# Side-chain choices in a minibinder against a halobacterial protein

The target is the flavin-nucleotide-binding protein-like protein from Halobacteria.

Target sequence: MHDQIGYSLSTAEATAFLEQQGHGTLCLANDNRAYGLPISYGYDEGYDRIVMEFVSTDSSKKEQFVSTSEEVTFSTYAFQDTSTWASVIVTGTIHHIPSEKVSSRVAALFFGRADDAAGDIRWMDDETFDKSWYEIDIETLSGRRGEKVPTQEQ

Starting binder sequence: SEAERNTETTTFTKRGSDGKRYLWFLFANADGKHKPVVYELKGPISKAEIERLRQENLKNFVAE

Modelled complex:
């Protein structure tokens, strides 16, 4: 704790925060080059994984890093003030999921957390965008917090 | 129908960033097609009305 700020999250606290969020940064690497990608995600507690849908118009560089990364890091955080904040870091292995293996419940984990204001989901319905599903199989999960963990609005 | 029976549906509600409440249906078939359908909720909605909307949209999903 000497060189750390705040408190460590328990596993239960870290998983609850991960489930609560729905957005963060995916850190990919290829040949000593890093690519940080803001993503929306859902947490699938039953399989201890993060699920996400990518739209292919997001550039070939993202696809290159995803296809060649062995281990990835994912980070999410929330900050209200110096006493109320939390962050979680995940390491794991990223894999493509064939669309037919993504149940409606699993997809709903993504859409339930990842969505903008729900009245306009045009890119999801646009057949001209290629879409693919990915999972991060969680290998490590750790987190930090201030005096309080930020909660979702209400 | 067989296609309807082989379609998964997940129904949930969500508050949007605009503060409004939304009803979601998410359909998925064995071929990997996923389709969201979203309605703004302006008040309470009965379980019967939710089911009516689900069935209507399920038929549309299968027909496409």
């Amino acid at each position: 704790m000497h060189d750390q700020i705040g408190y460590s999250l328990s596993t239960a606290e870290a998983t609850a925060f991960l489930e609560q969020q729905g957005h963060g940064t995916l850190c990919l690497a290829n040949d000593n080059r890093a690519y940080g990608l803001p993503i929306s995600y859902g947490y699938d507690e039953g399989y201890d994984r993060i699920v996400m849908e990518f739209v292919s118009t997001d550039s070939s560089k993202k696809e290159q890093f995803v296809s060649t990364s062995e281990e990835v890091t994912f980070s999410t955080y929330a900050f209200q003030d110096t006493s109320t904040w939390a962050s979680v870091i995940v390491t794991g292995t990223i894999h493509h999921i064939p669309s037919e293996k993504v149940s409606s419940r699993v997809a709903a984990l993504f859409f339930g957390r990842a969505d903008d204001a729900a009245g306009d989901i045009r890119w999801m319905d646009d057949e001209t965008f290629d879409k693919s599903w990915y999972e991060i199989d969680i290998e490590t999960l750790s987190g930090r917090r201030g005096e309080k963990v930020p909660t979702q609005e209400q | 129908s067989e296609a309807e029976r082989n379609t998964e549906t997940t129904t949930f509600t969500k508050r949007g960033s605009d503060g409004k409440r939304y009803l979601w249906f998410l359909f998925a078939n064995a071929d990997g097609k996923h389709k969201p359908v979203v309605y703004e909720l302006k008040g309470p909605i009965s379980k019967a009305e939710i089911e009516r909307l689900r069935q209507e949209n399920l038929k549309n999903f299968v027909a496409e």

Every structure here is predicted, and every binding outcome is inferred from those structures rather than measured.

## Mutant 1

What does W to I at position 24, on the binder's second strand, do to binding?

The substitution is predicted to be deleterious, so the starting design remains the running best. W24 lies against target F111, I121 and M124, whereas the mutant cannot be placed reliably on the target. Isoleucine is also hydrophobic, but is probably too small to cover this patch as the indole does.

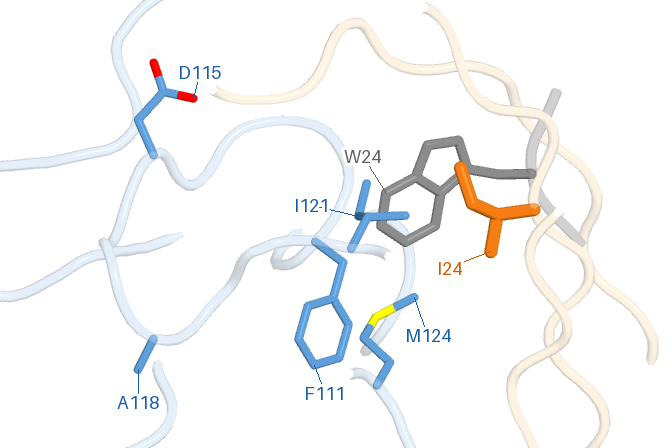
W to I at position 24, with the old side chain in gray, the new one in orange and target residues, including F111, I121 and M124, in blue. These views use one predicted model apiece and draw its polar contacts as dashes; the text follows the consensus of the predictions, so the two can differ.

## Mutant 2

How does the binder fare with F to I at position 12 and G to Y at position 32?

Predicted binding is far weaker, and the pair is dropped. On the first strand, F12 rests on target A108, F111 and G112, while G32, on the third, only grazes target S99 and E100. No convincing complex emerges for the mutant. Losing the flat ring may be responsible, but replacing glycine could also strain the binder's backbone.

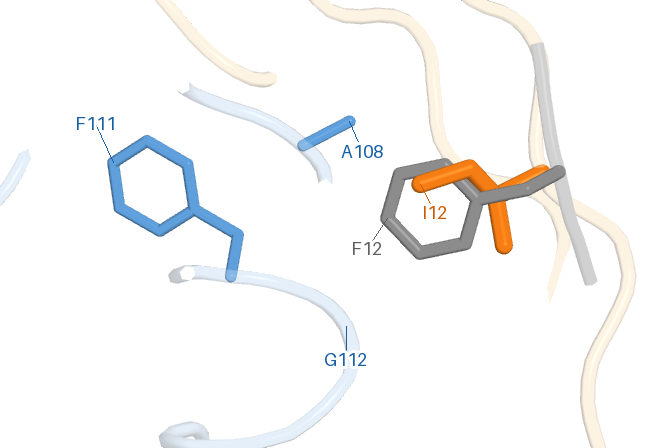
F to I at position 12, overlaid on the earlier design's pose beside target A108, F111 and G112.

## Mutant 3

What follows from L to I at position 26 together with A to K at position 30?

This mutant comes out ahead in the prediction and becomes the running best. On the second strand, I26 keeps leucine's contacts with target A108 and F111 and meets S104 in place of A107. Loop position 30 hardly reaches target E100 with either side chain. Elsewhere, binder P36 gains contact with target F111, and binder K14 moves its hydrogen bond from the backbone of target F111 to G112, close to the like-charged R113. Isoleucine's preference for strands may help, though neither substitution is tested alone.

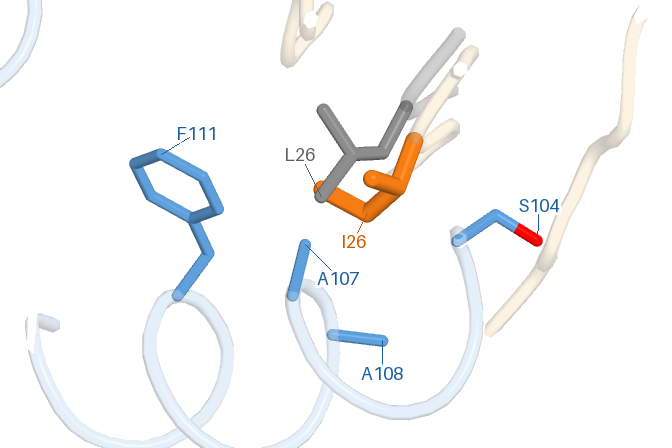
L to I at position 26, with target S104, A107, A108 and F111.

## Mutant 4

Does T to H at position 10, on the first strand, help or hinder?

It is expected to reduce affinity, and threonine stays. T10 hydrogen-bonds to the side chain of target S104 and the backbone of S104 and R105. Histidine still touches target S104, R105 and A108 but loses those bonds. A new hydrogen bond from binder E8 to target S104 apparently cannot make up for threonine's well-placed hydroxyl.

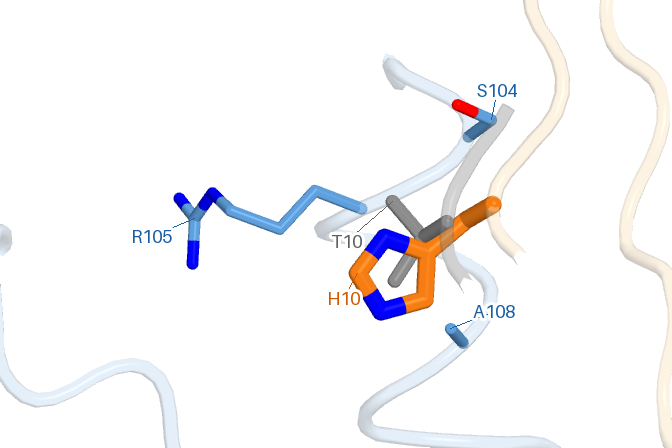
T to H at position 10, with target S104, R105 and A108.

## Mutant 5

Further along that strand, what is the effect of K to L at position 14?

The mutant falls far behind in the prediction and is set aside. K14 lies against target G112 and hydrogen-bonds to its backbone, near the positive R113. With leucine, the binder has no dependable placement. Any relief from charge repulsion seems outweighed by the loss of lysine's hydrogen-bonding tip.

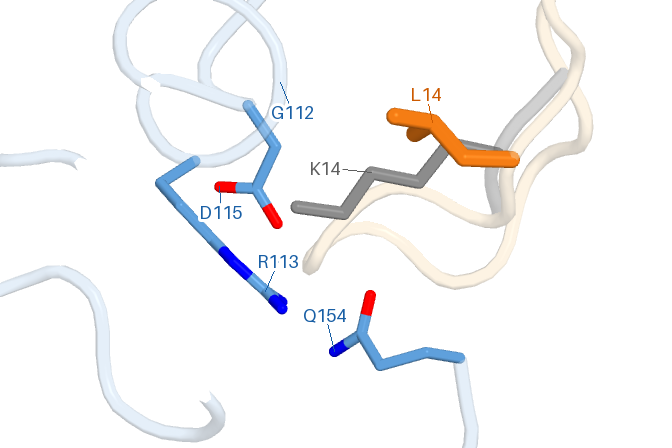
K to L at position 14, overlaid on the earlier design's pose near target G112, R113 and D115.

## Mutant 6

What happens when D to Q at position 31 accompanies P to V at position 36?

Predicted binding is stronger, and both substitutions join the running best. On the third strand, V36 keeps proline's contact with target F111 and adds M124. Loop position 31 only brushes target E100, before and after. Binder F12 gains packing against target F111, while binder K14 leaves target R113 and bonds to the backbone of F111 and A114 instead of G112. Valine plausibly suits both the strand and the nonpolar patch, although removing a negative charge near target E100 could contribute.

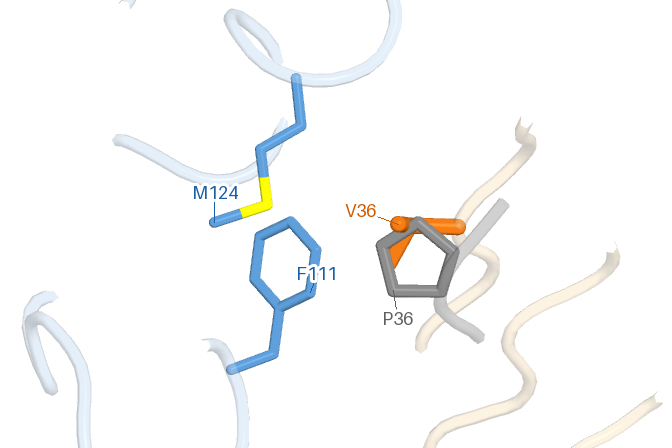
P to V at position 36, with target F111 and M124.

## Mutant 7

Where do K to N at position 14 and H to N at position 34 leave the design?

Together they are predicted to be strongly deleterious, and neither is kept. K14 bonds to the backbone of target F111 and A114 and forms a salt bridge with D116. H34, on the third strand, sits against target S99 and V102 and bonds to the V102 backbone. The asparagines make only glancing contact, probably for lack of reach, and their shares of the loss cannot be separated.

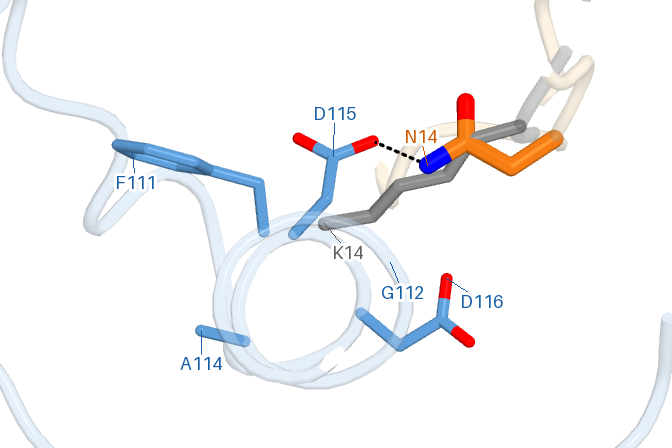
K to N at position 14, with target F111, G112, A114 and D116.

## Mutant 8

What comes of pairing F to S at position 12 with A to N at position 28?

The pair is expected to reduce affinity sharply, leaving the running best unchanged. Serine removes the ring that covers target A108, F111 and G112. On the second strand, asparagine puts a larger, polar group where A28 fits against target S104. Either change could explain why the mutant finds no clear binding position.

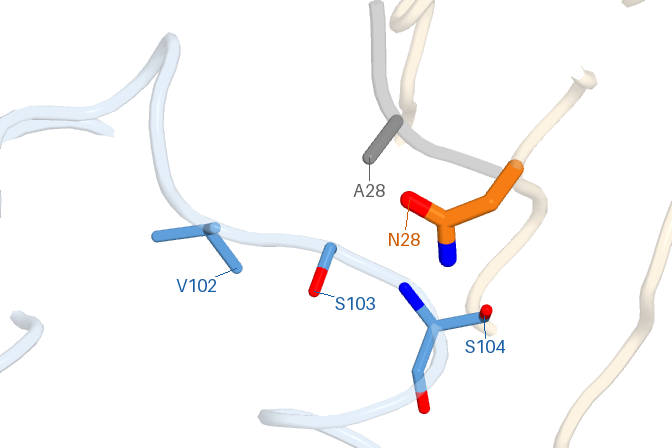
A to N at position 28, with target V102, S103 and S104.

## Mutant 9

How does E to I at position 8, on the first strand, affect the design?

Predicted binding is much weaker, so glutamate stays. E8 touches target S103 and hydrogen-bonds to the backbone of S104, in a helix. Isoleucine's side chain cannot accept that bond, which may be why the mutant's placement is uncertain.

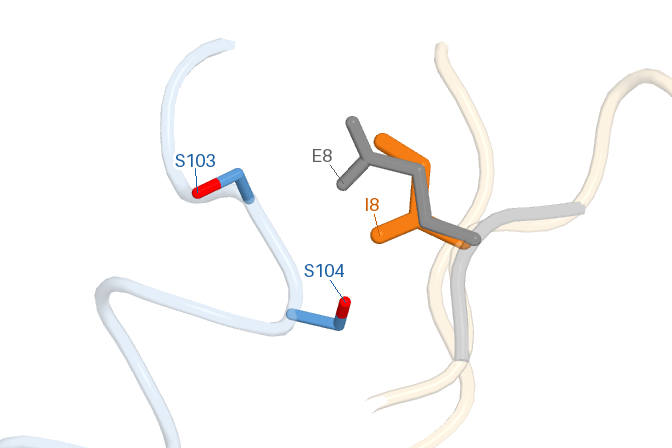
E to I at position 8, overlaid on the earlier design's pose beside target S103 and S104.

## Mutant 10

What about K to R at position 35, on the third strand?

This substitution is predicted to be neutral and is not carried forward. Both positive side chains merely skim target D125. Binder K14 loses its salt bridge with target D116 at no evident cost, suggesting that this bridge is not the main reason lysine suits position 14.

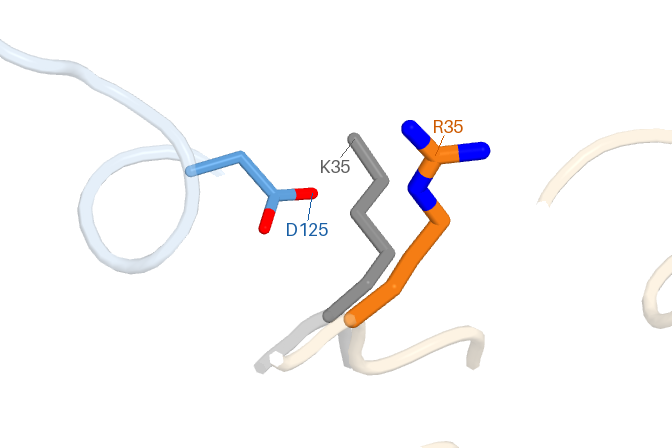
K to R at position 35, with target D125.

## Mutant 11

On the same strand, what does V to F at position 38 bring?

It comes out behind in the prediction, and valine is retained. Either residue contacts target I121, so the larger ring finds no new partner. Binder E64 also comes near the like-charged target E127, and binder K14 loses its salt bridge with target D116. The added bulk may shift the binder unfavorably.

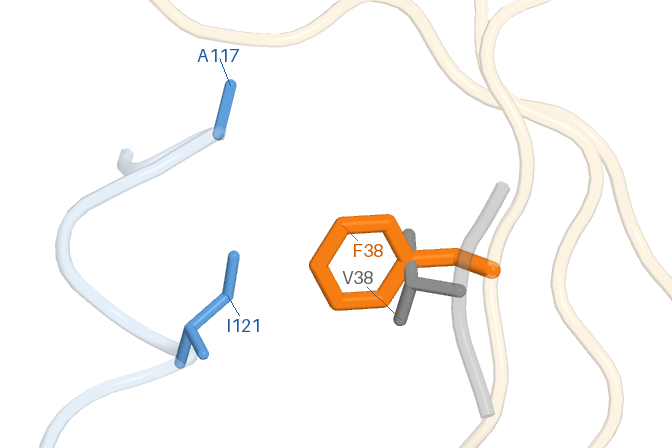
V to F at position 38, with target A117 and I121.

## Mutant 12

How do E to T at position 8 and K to N at position 35 perform together?

The combination is predicted to be highly deleterious and is discarded. No reliable complex is modelled. Since K35 scarcely meets target D125, suspicion falls on the bond from E8 to the backbone of target S104, which a short, uncharged threonine may not reproduce. An effect of the asparagine cannot be excluded.

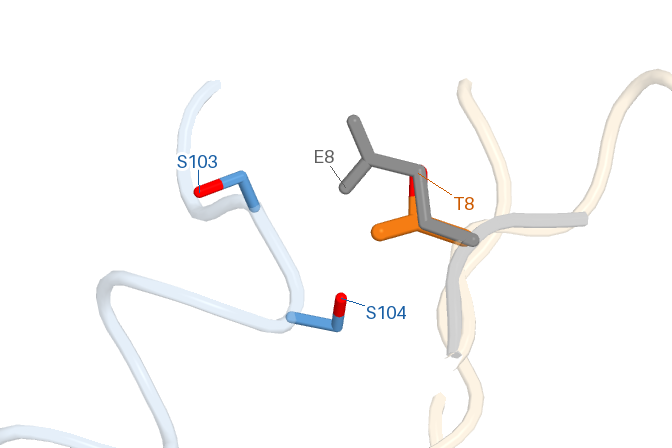
E to T at position 8, overlaid on the earlier design's pose beside target S103 and S104.

## Mutant 13

What results from E to L at position 8 with G to H at position 16?

The prediction puts this mutant far behind, and the running best stands. Its position on the target is unresolved. Leucine, like isoleucine, cannot replace the hydrogen bond from E8 to target S104. G16, on the first strand, has only marginal contact with target D116, but histidine there might disturb the binder's own fold.

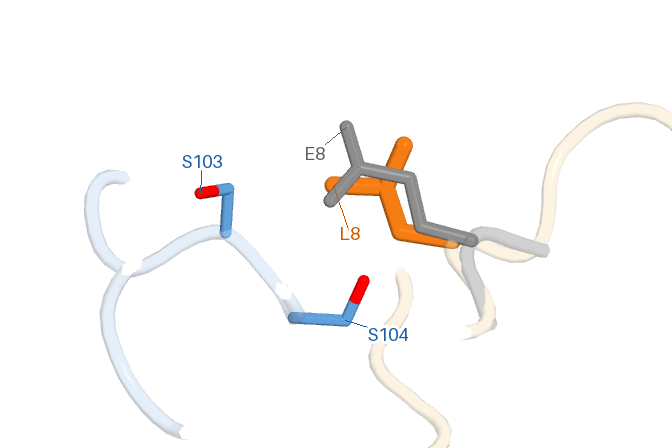
E to L at position 8, overlaid on the earlier design's pose beside target S103 and S104.

## Mutant 14

Which way do K to Y at position 14 and G to H at position 32 move the design?

They are expected to reduce affinity greatly, and both are dropped. The mutant has no trustworthy bound arrangement. A rigid tyrosine probably cannot follow lysine's path to the backbone of target F111 and A114. G32 hardly touches target S99 and E100, yet both mutants that replace it fare badly, so it may matter too.

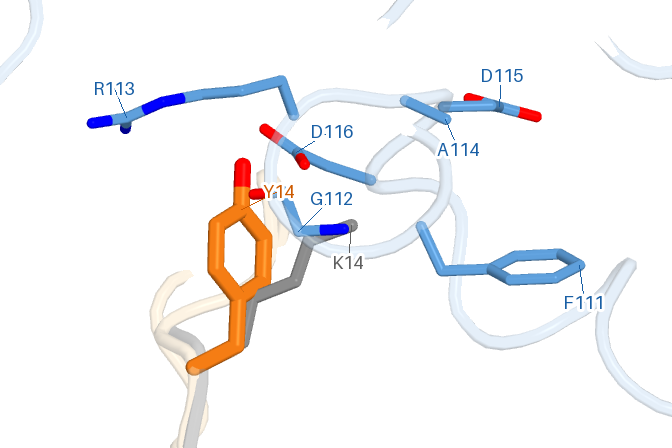
K to Y at position 14, overlaid on the earlier design's pose near target F111, G112, A114 and D116.

## Mutant 15

What is the effect of E to D at position 8 alongside D to A at position 18?

Predicted binding is about the same, so the running best is kept. D8 preserves the hydrogen bond to the backbone of target S104 and also bonds to its side chain, suggesting that a carboxylate of either length serves. In a loop, A18 gives up a faint contact with target A118. Binder F12 loses its packing on target F111, and binder K14 bonds to the backbone of target G112 in place of F111 and A114, so gains and losses may cancel.

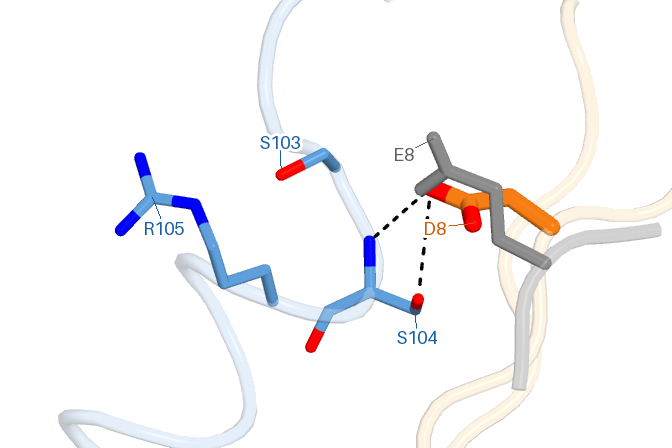
E to D at position 8, with target S103, S104 and R105.

## Mutant 16

How does the binder respond to H to L at position 34?

The substitution is predicted to be beneficial and enters the running best. Histidine's contacts with target S99 and V102 disappear, including its bond to the V102 backbone. Leucine settles instead against target A107 and W133, and binder A28 gains contact with target S103. Covering this hydrophobic surface appears to be worth more than the lost hydrogen bond.

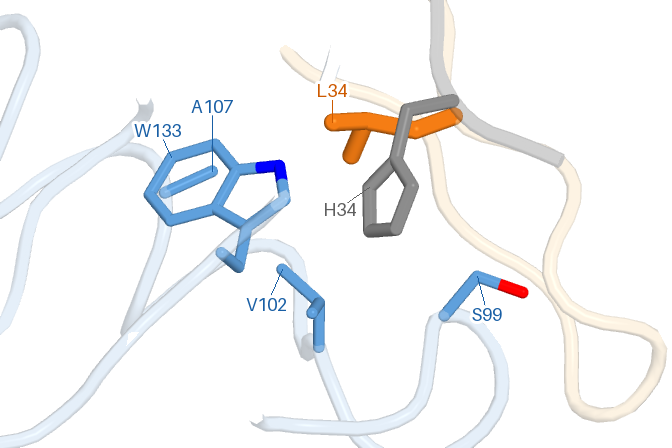
H to L at position 34, with target S99, V102, A107 and W133.

## What this target wants from a binder

The best design overall is mutant 16, whose predicted binding is far stronger than the starting design's. It carries L to I at position 26, A to K at position 30, D to Q at position 31, H to L at position 34 and P to V at position 36.

Final binder sequence: SEAERNTETTTFTKRGSDGKRYLWFIFANKQGKLKVVVYELKGPISKAEIERLRQENLKNFVAE

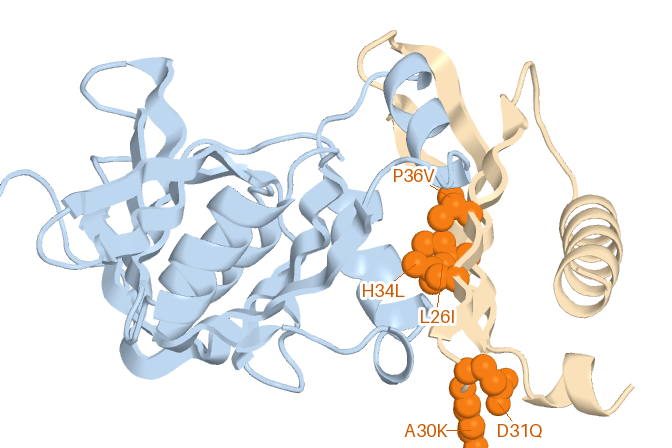
The whole final complex, with the target in pale blue, the binder in pale orange and the side chains that differ from the start as orange spheres.

The predictions favor a hydrophobic sheet face laid against the target's helices around F111. Binder F12 and W24 supply aromatic rings, while I26 and V36 add branched side chains around the same target residue. Binder L34 extends this face to target A107 and W133, and a compact V38 meets target I121. The evidence for F12, I26 and V36 comes only from paired substitutions.

They also favor polar side chains that reach the target's backbone: a carboxylate at binder position 8 for target S104, threonine at position 10 for target S104 and R105, and lysine at position 14 for target F111 and A114.

The changes to avoid, by these predictions, are hydrophobic residues at positions 8 and 14, histidine at position 10, smaller replacements for the rings at positions 12 and 24, and extra bulk at position 38.